# Mutating a nanobody against a RelE/ParE family toxin

A glutamate projects from a helix of the target, a charged side chain just ahead of a run of leucines and glycines. The target is a type II toxin-antitoxin system RelE/ParE family toxin from Ignavibacteria, and the binder is a 121-residue nanobody (VHH).

Target sequence, which may be one domain of the protein: MPFVVLIPKKVEKQIAALPVEVIERVLLLLGGLTNNPFPQNSKKLKNRNGYRLRIGEYRIIYEINENERSIIVLRVAHRKEVYKK

Starting nanobody: QVQLVESGGGLVQAGGSLRLSCAASGFTISKYAVWWYRQAPGKEREWVAAIAPLTGITWYADSVKGRFTISRDNAKNTVYLQMNSLKPEDTAVYYCNVIIYDGGRITAGYWGQGTQVTVSA

Computed backbone of the complex, before any changes:
Amino acid sequence: MPFVVLIPKKVEKQIAALPVEVIERVLLLLGGLTNNPFPQNSKKLKNRNGYRLRIGEYRIIYEINENERSIIVLRVAHRKEVYKK
Amino acid sequence: QVQLVESGGGLVQAGGSLRLSCAASGFTISKYAVWWYRQAPGKEREWVAAIAPLTGITWYADSVKGRFTISRDNAKNTVYLQMNSLKPEDTAVYYCNVIIYDGGRITAGYWGQGTQVTVSA
């Protein structure tokens, strides 16, 4: 059963602030997570829950809830900013 | 009725080429991200290629980069996968999938039934 990918409003704003081609790459990769939450370009984060996808200079941080078959996107940001908090 | 139909699969010798089609009816395919997946017997389904709705930005799995090309013909409401330099490891059922974004949710919406590609050594 495929996963649903959830994008909170705060994260939608983060995505909307990106260059248009980056927005489309982000949405494309998030769509892929519906059918495979562990693609080969995803890595588990060290010392915290969640996973990271890379898109050029940008990173997507997400968590998986296997019981609910859902993925929540926590952050989309430039690599310099995604880990500062 | 919403439908995706894959076609163009077949038997081909290594080094050969095939063009797969994913024809949509009941909706406008260019409004959605489209992914091609493949699944070989006994293996998990894997990402192959994708095309973005508006700009047509593409993505390819490392195993197919330089050999496969995804494209879209909006007039025919069809997405294609051109497969060149085929290898036996490309043997699989190939599926197309349309991804739906709605209200902060992304779901795997429509699937085709798949088309078999067999590459002989």

All structures here are computed, and the effect of each mutation is inferred from the modelled interface rather than measured. Residues are numbered sequentially along each chain, without an antibody numbering scheme.

In the starting model, the nanobody's CDR2 loop meets that glutamate, Glu24. Residues from CDR1 and the framework lie further along the helix, around target Leu28, Gly32 and Asn35, while CDR3 pairs with the target's backbone at Val5 and Ile7. Each mutant is made from the best design so far and compared with it.

## T55D

T55D, in CDR2, is predicted to destabilize the complex severely. Binder Thr55 rests against target Glu24 and hydrogen-bonds to it through both backbone and side chain. With aspartate, no reliable binding arrangement emerges. A likely reason is that the mutation removes a hydroxyl donor and sets one negative charge beside another.

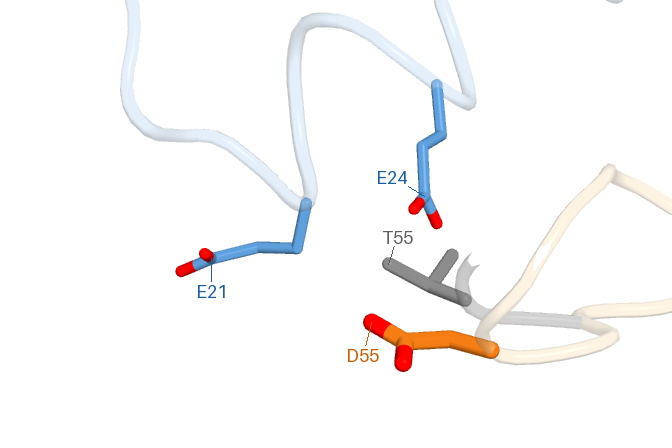
T55D beside target Glu21 and Glu24, with the old side chain in gray, the new one in orange and target residues in blue. Dashes in these pictures mark polar contacts in a single prediction; the text goes by what most predictions agree on, which may be fewer bonds.

## Y101F

The CDR3 mutation Y101F brings a large predicted loss of stability. Binder Tyr101 lies against target Ile7, whereas the mutant cannot be placed on the target with confidence. Phenylalanine keeps the ring and lacks only the hydroxyl, which suggests a polar role that the Ile7 contact alone does not explain.

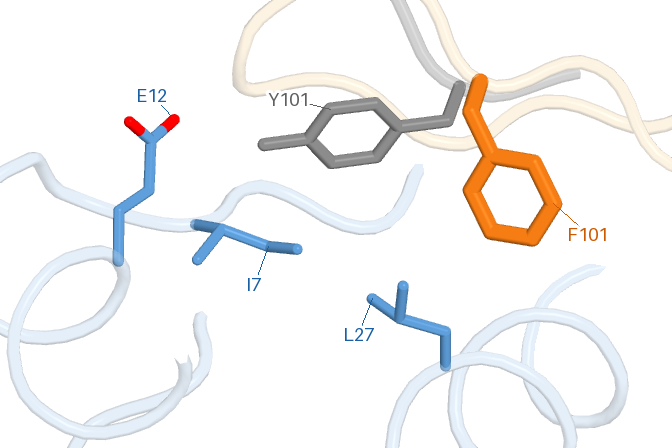
Y101F with target Ile7, Glu12 and Leu27.

## Y101L

Y101L is also expected to destabilize the complex greatly. Leucine could in principle offer target Ile7 a nonpolar partner, as the tyrosine does, but the binder's position again becomes uncertain. Hydrophobicity alone appears insufficient here.

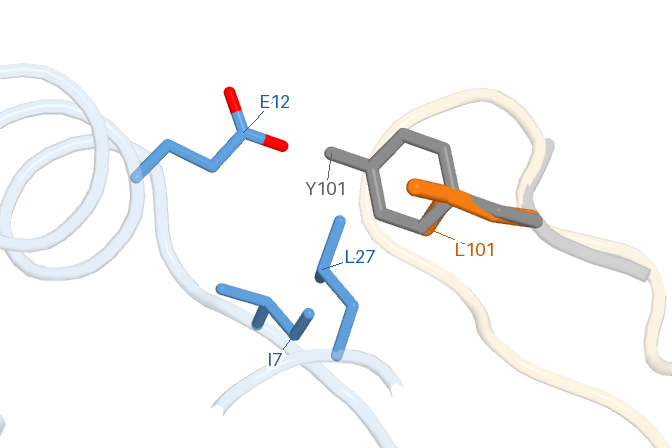
Y101L near target Ile7, Glu12 and Leu27.

## I99Y

In CDR3, I99Y is predicted to destabilize the complex. Binder Ile99 covers target Gly31, and tyrosine keeps that contact while adding a hydrogen bond to target Asn35. However, binder Trp35 and Trp47 lose their hydrogen bonds to the helix backbone, and Trp47 leaves target Leu29. The larger ring may gain its new bond at the expense of its neighbours' fit.

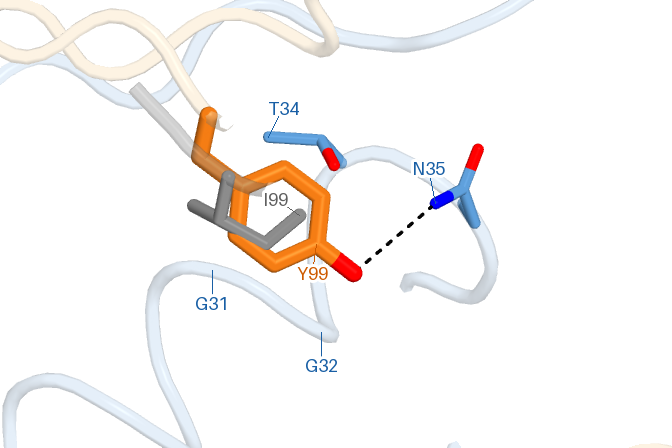
I99Y with target Gly31, Gly32, Thr34 and Asn35.

## R105Y

The modelled complex is less stable with R105Y, another CDR3 mutation. Binder Arg105 lies across target Val4 and Leu6, a reminder that arginine's long side chain can serve as a packing surface. Tyrosine keeps only Leu6. Farther away, binder Trp35 and Trp47 lose their hydrogen bonds to the target backbone and Trp47 parts from target Asn36, suggesting that the disturbance spreads beyond the strand.

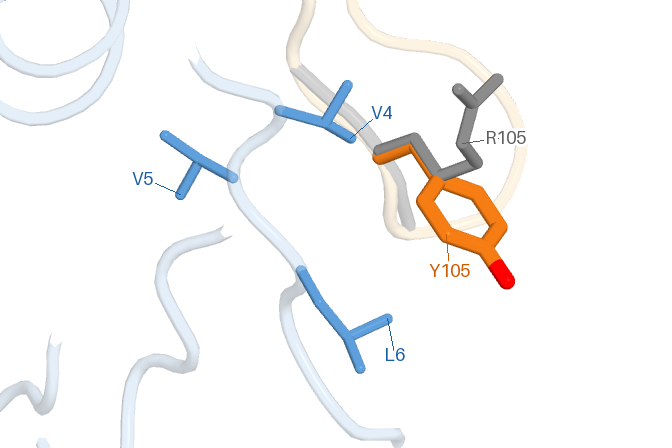
R105Y alongside target Val4, Val5 and Leu6.

## W59L

W59L, in CDR2, is predicted to stabilize the complex. Where binder Trp59 contacts target Leu29, the smaller leucine reaches both Leu28 and Leu29. Binder Trp35 also gains contact with target Gly31, while binder Trp47 gives up its contacts with target Leu29 and Gly32, including the hydrogen bond. A branched aliphatic side chain may mesh better with the target's leucines in this setting, though the neighbouring rearrangement could matter as much. W59L is carried forward.

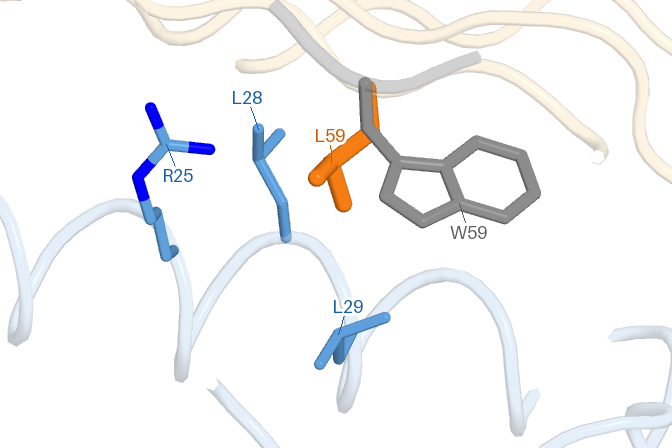
W59L with target Arg25, Leu28 and Leu29.

## T58W

Added to the Leu59 design, T58W lowers the predicted stability. Binder Thr58, in CDR2, only grazes target Arg25, and tryptophan merely brushes target Leu28. The extra bulk buys no substantial packing, but these marginal contacts do not explain the loss.

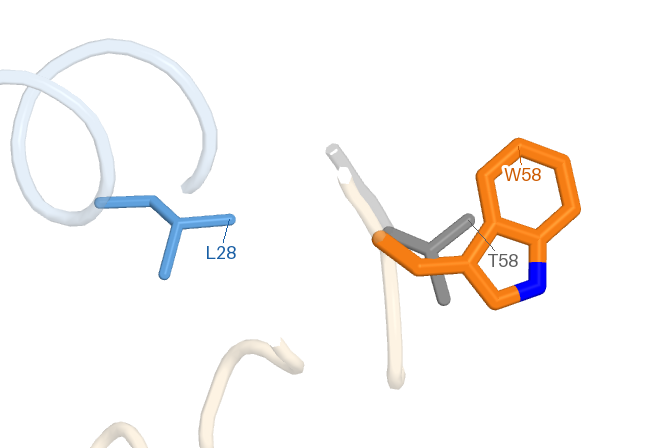
T58W near target Leu28.

## A52N

A52N is computed to destabilize the complex. The methyl group of binder Ala52, in CDR2, sits against target Glu24 and Leu28, whereas asparagine makes only glancing contact with Glu24. The backbones of binder Leu54 and Thr55 stop hydrogen-bonding to that glutamate. New packing, of binder Trp47 on target Leu29 and binder Ile57 on Glu24, does not compensate. The larger side chain probably keeps the loop from settling around the glutamate.

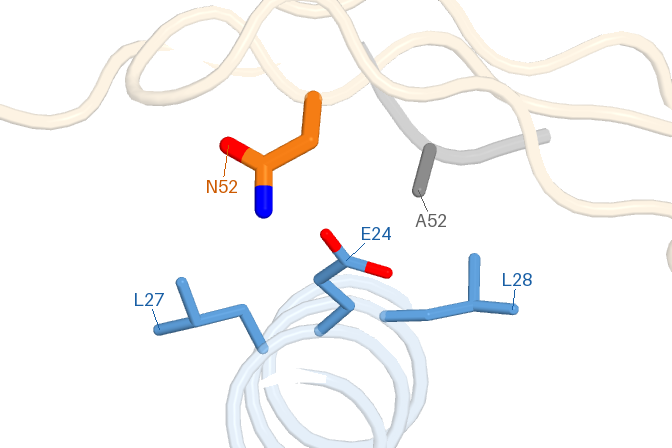
A52N with target Glu24, Leu27 and Leu28.

## A52I

A steep drop in predicted stability follows A52I. Alanine's close fit against target Glu24 and Leu28 gives way to a model with no dependable placement of the binder. Since polar asparagine and nonpolar isoleucine both do worse than alanine, size is the likelier problem.

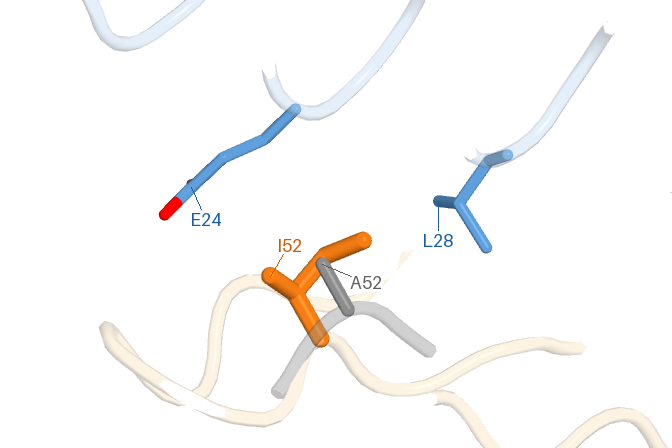
A52I beside target Glu24 and Leu28.

## L54G

L54G, in CDR2, is predicted to destabilize the complex. Binder Leu54 leans on target Glu24 and hydrogen-bonds to it through the backbone. Glycine holds no lasting contact, and Glu24 also loses its packing with binder Ala52 and its bond to the Thr55 backbone. Glycine still has a backbone NH, so the leucine side chain presumably helps to position the loop.

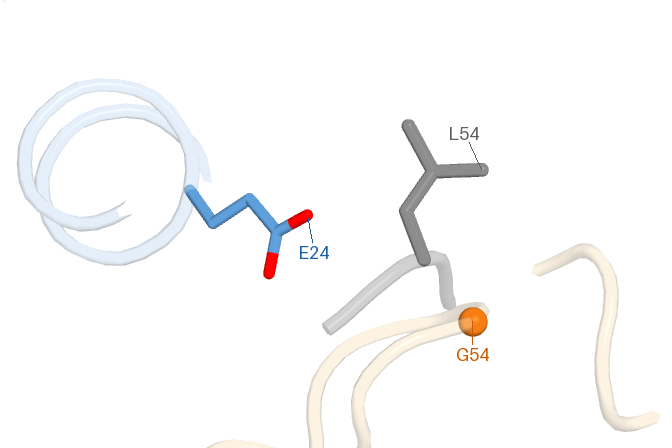
L54G next to target Glu24.

## L54F

With L54F, the computed complex is likewise less stable. Phenylalanine retains none of leucine's hold on target Glu24. The same Ala52 and Thr55 contacts disappear as with glycine, and binder Ile57 leaves target Glu21. A smaller and a larger residue thus cause similar damage, suggesting that leucine's particular shape suits this loop.

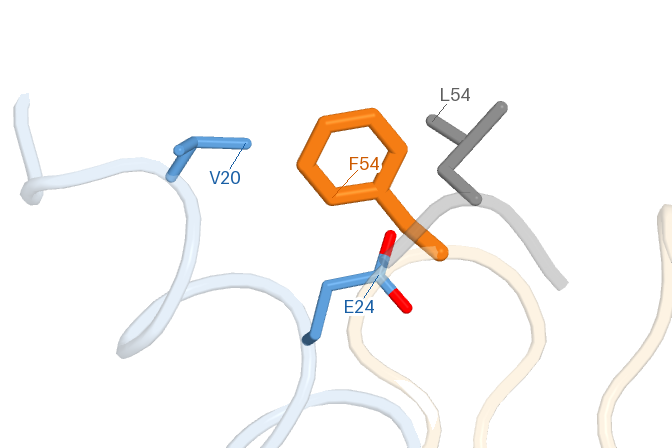
L54F with target Val20 and Glu24.

## A52F

A52F is predicted to destabilize the complex sharply. The nanobody docks differently, and binder residue 52 trades target Glu24 and Leu28 for Glu12, Ile15 and Ala16. These contacts belong to another binding arrangement, so they cannot be read as additions to the original one. The ring probably has no room where the alanine sits, in keeping with the other mutations at this position.

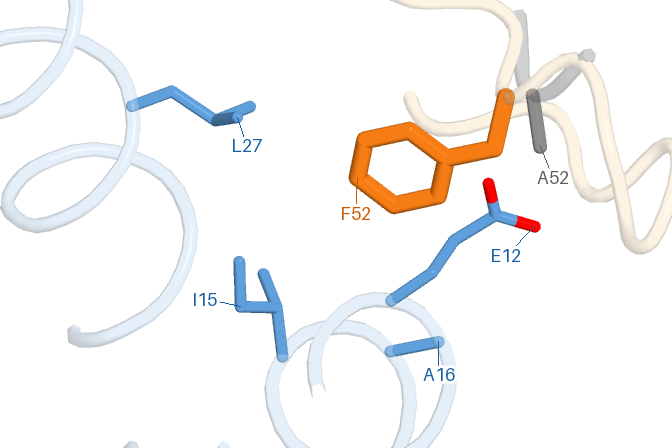
A52F with target Glu12, Ile15, Ala16 and Leu27, the previous binder superimposed on the new pose.

## W35Q

The CDR1 mutation W35Q is predicted to stabilize the complex. Binder Trp35 lies against target Leu28, Gly31 and Gly32, while glutamine only skims Gly31, Gly32, Thr34 and Asn35. Binder Ile106 also loses its packing against target Val5, so the contacts offer no direct explanation for the gain. One possibility is that a slimmer, flexible, polar side chain is easier to accommodate over the exposed backbone of the glycines. W35Q joins W59L in the best design so far.

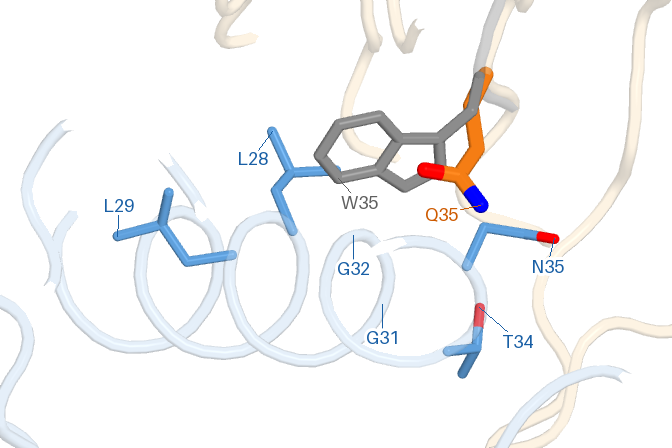
W35Q facing target Leu28, Leu29, Gly31, Gly32, Thr34 and Asn35.

## L59W

L59W, which restores the original residue while keeping Gln35, leaves predicted stability essentially unchanged. Binder Leu59 contacts target Leu28 and Leu29, and tryptophan now spreads over Glu24, Arg25 and Leu28. Elsewhere, target Asn35 loses packing with binder Tyr37 and a hydrogen bond from binder Arg45, and binder Ala52 leaves Leu28. Gains and losses may cancel, and leucine's earlier advantage seems to depend on the residue at binder position 35. Leu59 stays.

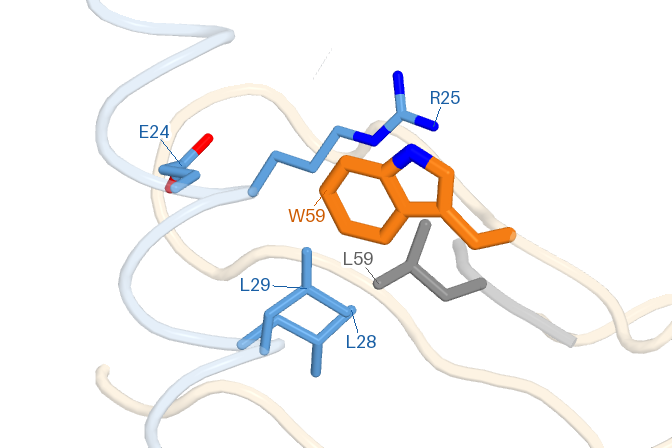
L59W with target Glu24, Arg25, Leu28 and Leu29.

## T58W with Gln35 present

In the design carrying Gln35 and Leu59, T58W is expected to destabilize the complex heavily. Neither threonine nor tryptophan keeps a consistent contact with the target, so the interface gives no direct reason. The bulky ring may alter the conformation of CDR2 between binder Ile57 and Leu59, which both touch the helix.

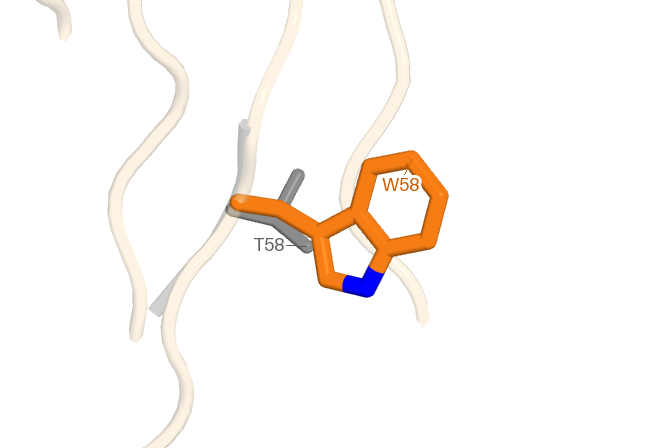
T58W, with no target residue near enough to be drawn.

## I57N

Predicted stability falls greatly with I57N, in CDR2. Binder Ile57 rests on target Glu21 and Arg25, whose side chains have nonpolar stems beneath their charged tips. Asparagine exchanges this packing for a hydrogen bond to target Glu24, which loses its contact with binder Ala52 and its bond to the Leu54 backbone. At target Asn35, a hydrogen bond from binder Asn97 replaces that from Arg45. The new polar contacts appear to be a poor trade for the packing and the original grip on Glu24.

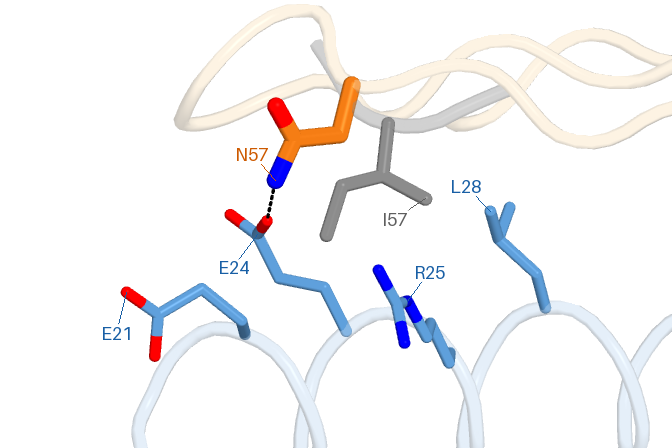
I57N among target Glu21, Glu24, Arg25 and Leu28.

## I57Y

I57Y is predicted to destabilize the complex, though less than asparagine does. Tyrosine preserves isoleucine's contact with target Arg25 but lets go of Glu21. Keeping part of the packing may explain the smaller penalty, and only isoleucine, of the residues tried, spans both partners.

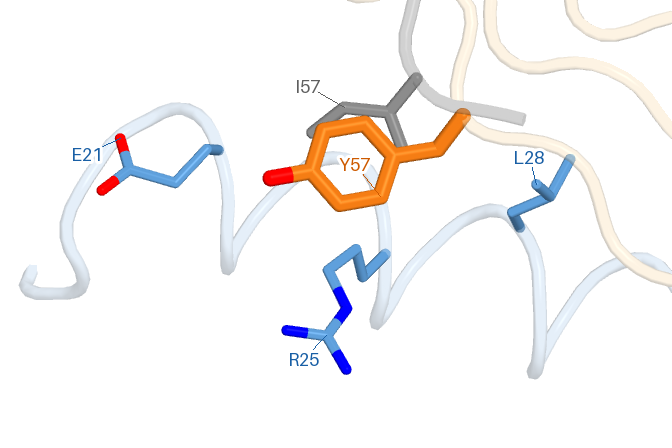
I57Y with target Glu21, Arg25 and Leu28.

## A50M

A50M, in CDR2, strongly destabilizes the modelled complex. Alanine and methionine both contact target Leu28, so a change of partners cannot account for the result. Crowding is a plausible cause, since a methyl group already reaches the target and a longer chain may have nowhere to go.

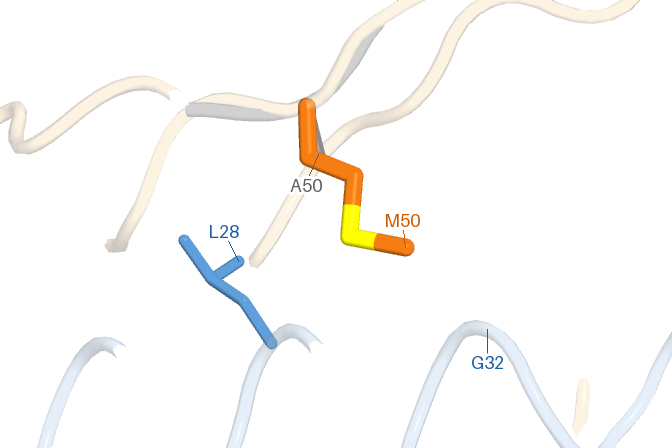
A50M beside target Leu28 and Gly32.

## The resulting design

The best design overall carries W35Q and W59L. It is predicted to form a far more stable complex than the starting nanobody, although confidence in its modelled interface is only moderate.

Final nanobody: QVQLVESGGGLVQAGGSLRLSCAASGFTISKYAVQWYRQAPGKEREWVAAIAPLTGITLYADSVKGRFTISRDNAKNTVYLQMNSLKPEDTAVYYCNVIIYDGGRITAGYWGQGTQVTVSA

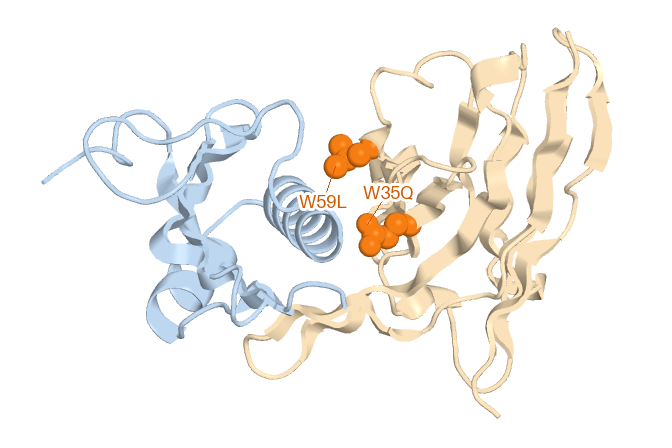
The whole final complex, with the target in pale blue, the binder in pale orange and the W35Q and W59L side chains as orange spheres.

## What this target wants from a binder

The predictions favor a CDR2 that fits closely around target Glu24 and the neighbouring helix. Binder Leu54 and Thr55 supply backbone hydrogen bonds, the threonine adds its hydroxyl, and a branched hydrophobic residue, Ile57, bridges target Glu21 and Arg25. Binder positions 50 and 52 do best as small alanines against target Leu28. At binder position 35, glutamine is preferred to tryptophan, and with it in place, position 59 accepts leucine or tryptophan about equally.

In the final model, CDR3 pairs the backbones of Gly104 and Ile106 with target Ile7 and Val5. The favored side chains in this loop are isoleucine at 99 over target Gly31, arginine at 105 across target Val4 and Leu6, and tyrosine at 101. That tyrosine touches Ile7 and hydrogen-bonds to target Glu12, which may explain the value of its hydroxyl. Framework residues Tyr37, Arg45 and Trp111 surround target Asn35, though no mutation tests them.

The predictions argue against a negative charge at binder position 55, added bulk at 50, 52, 58 or 99, and loss of the tyrosine at 101. They also disfavor mutations that gain a local hydrogen bond while loosening the neighbouring contacts, particularly the backbone bonds to target Glu24.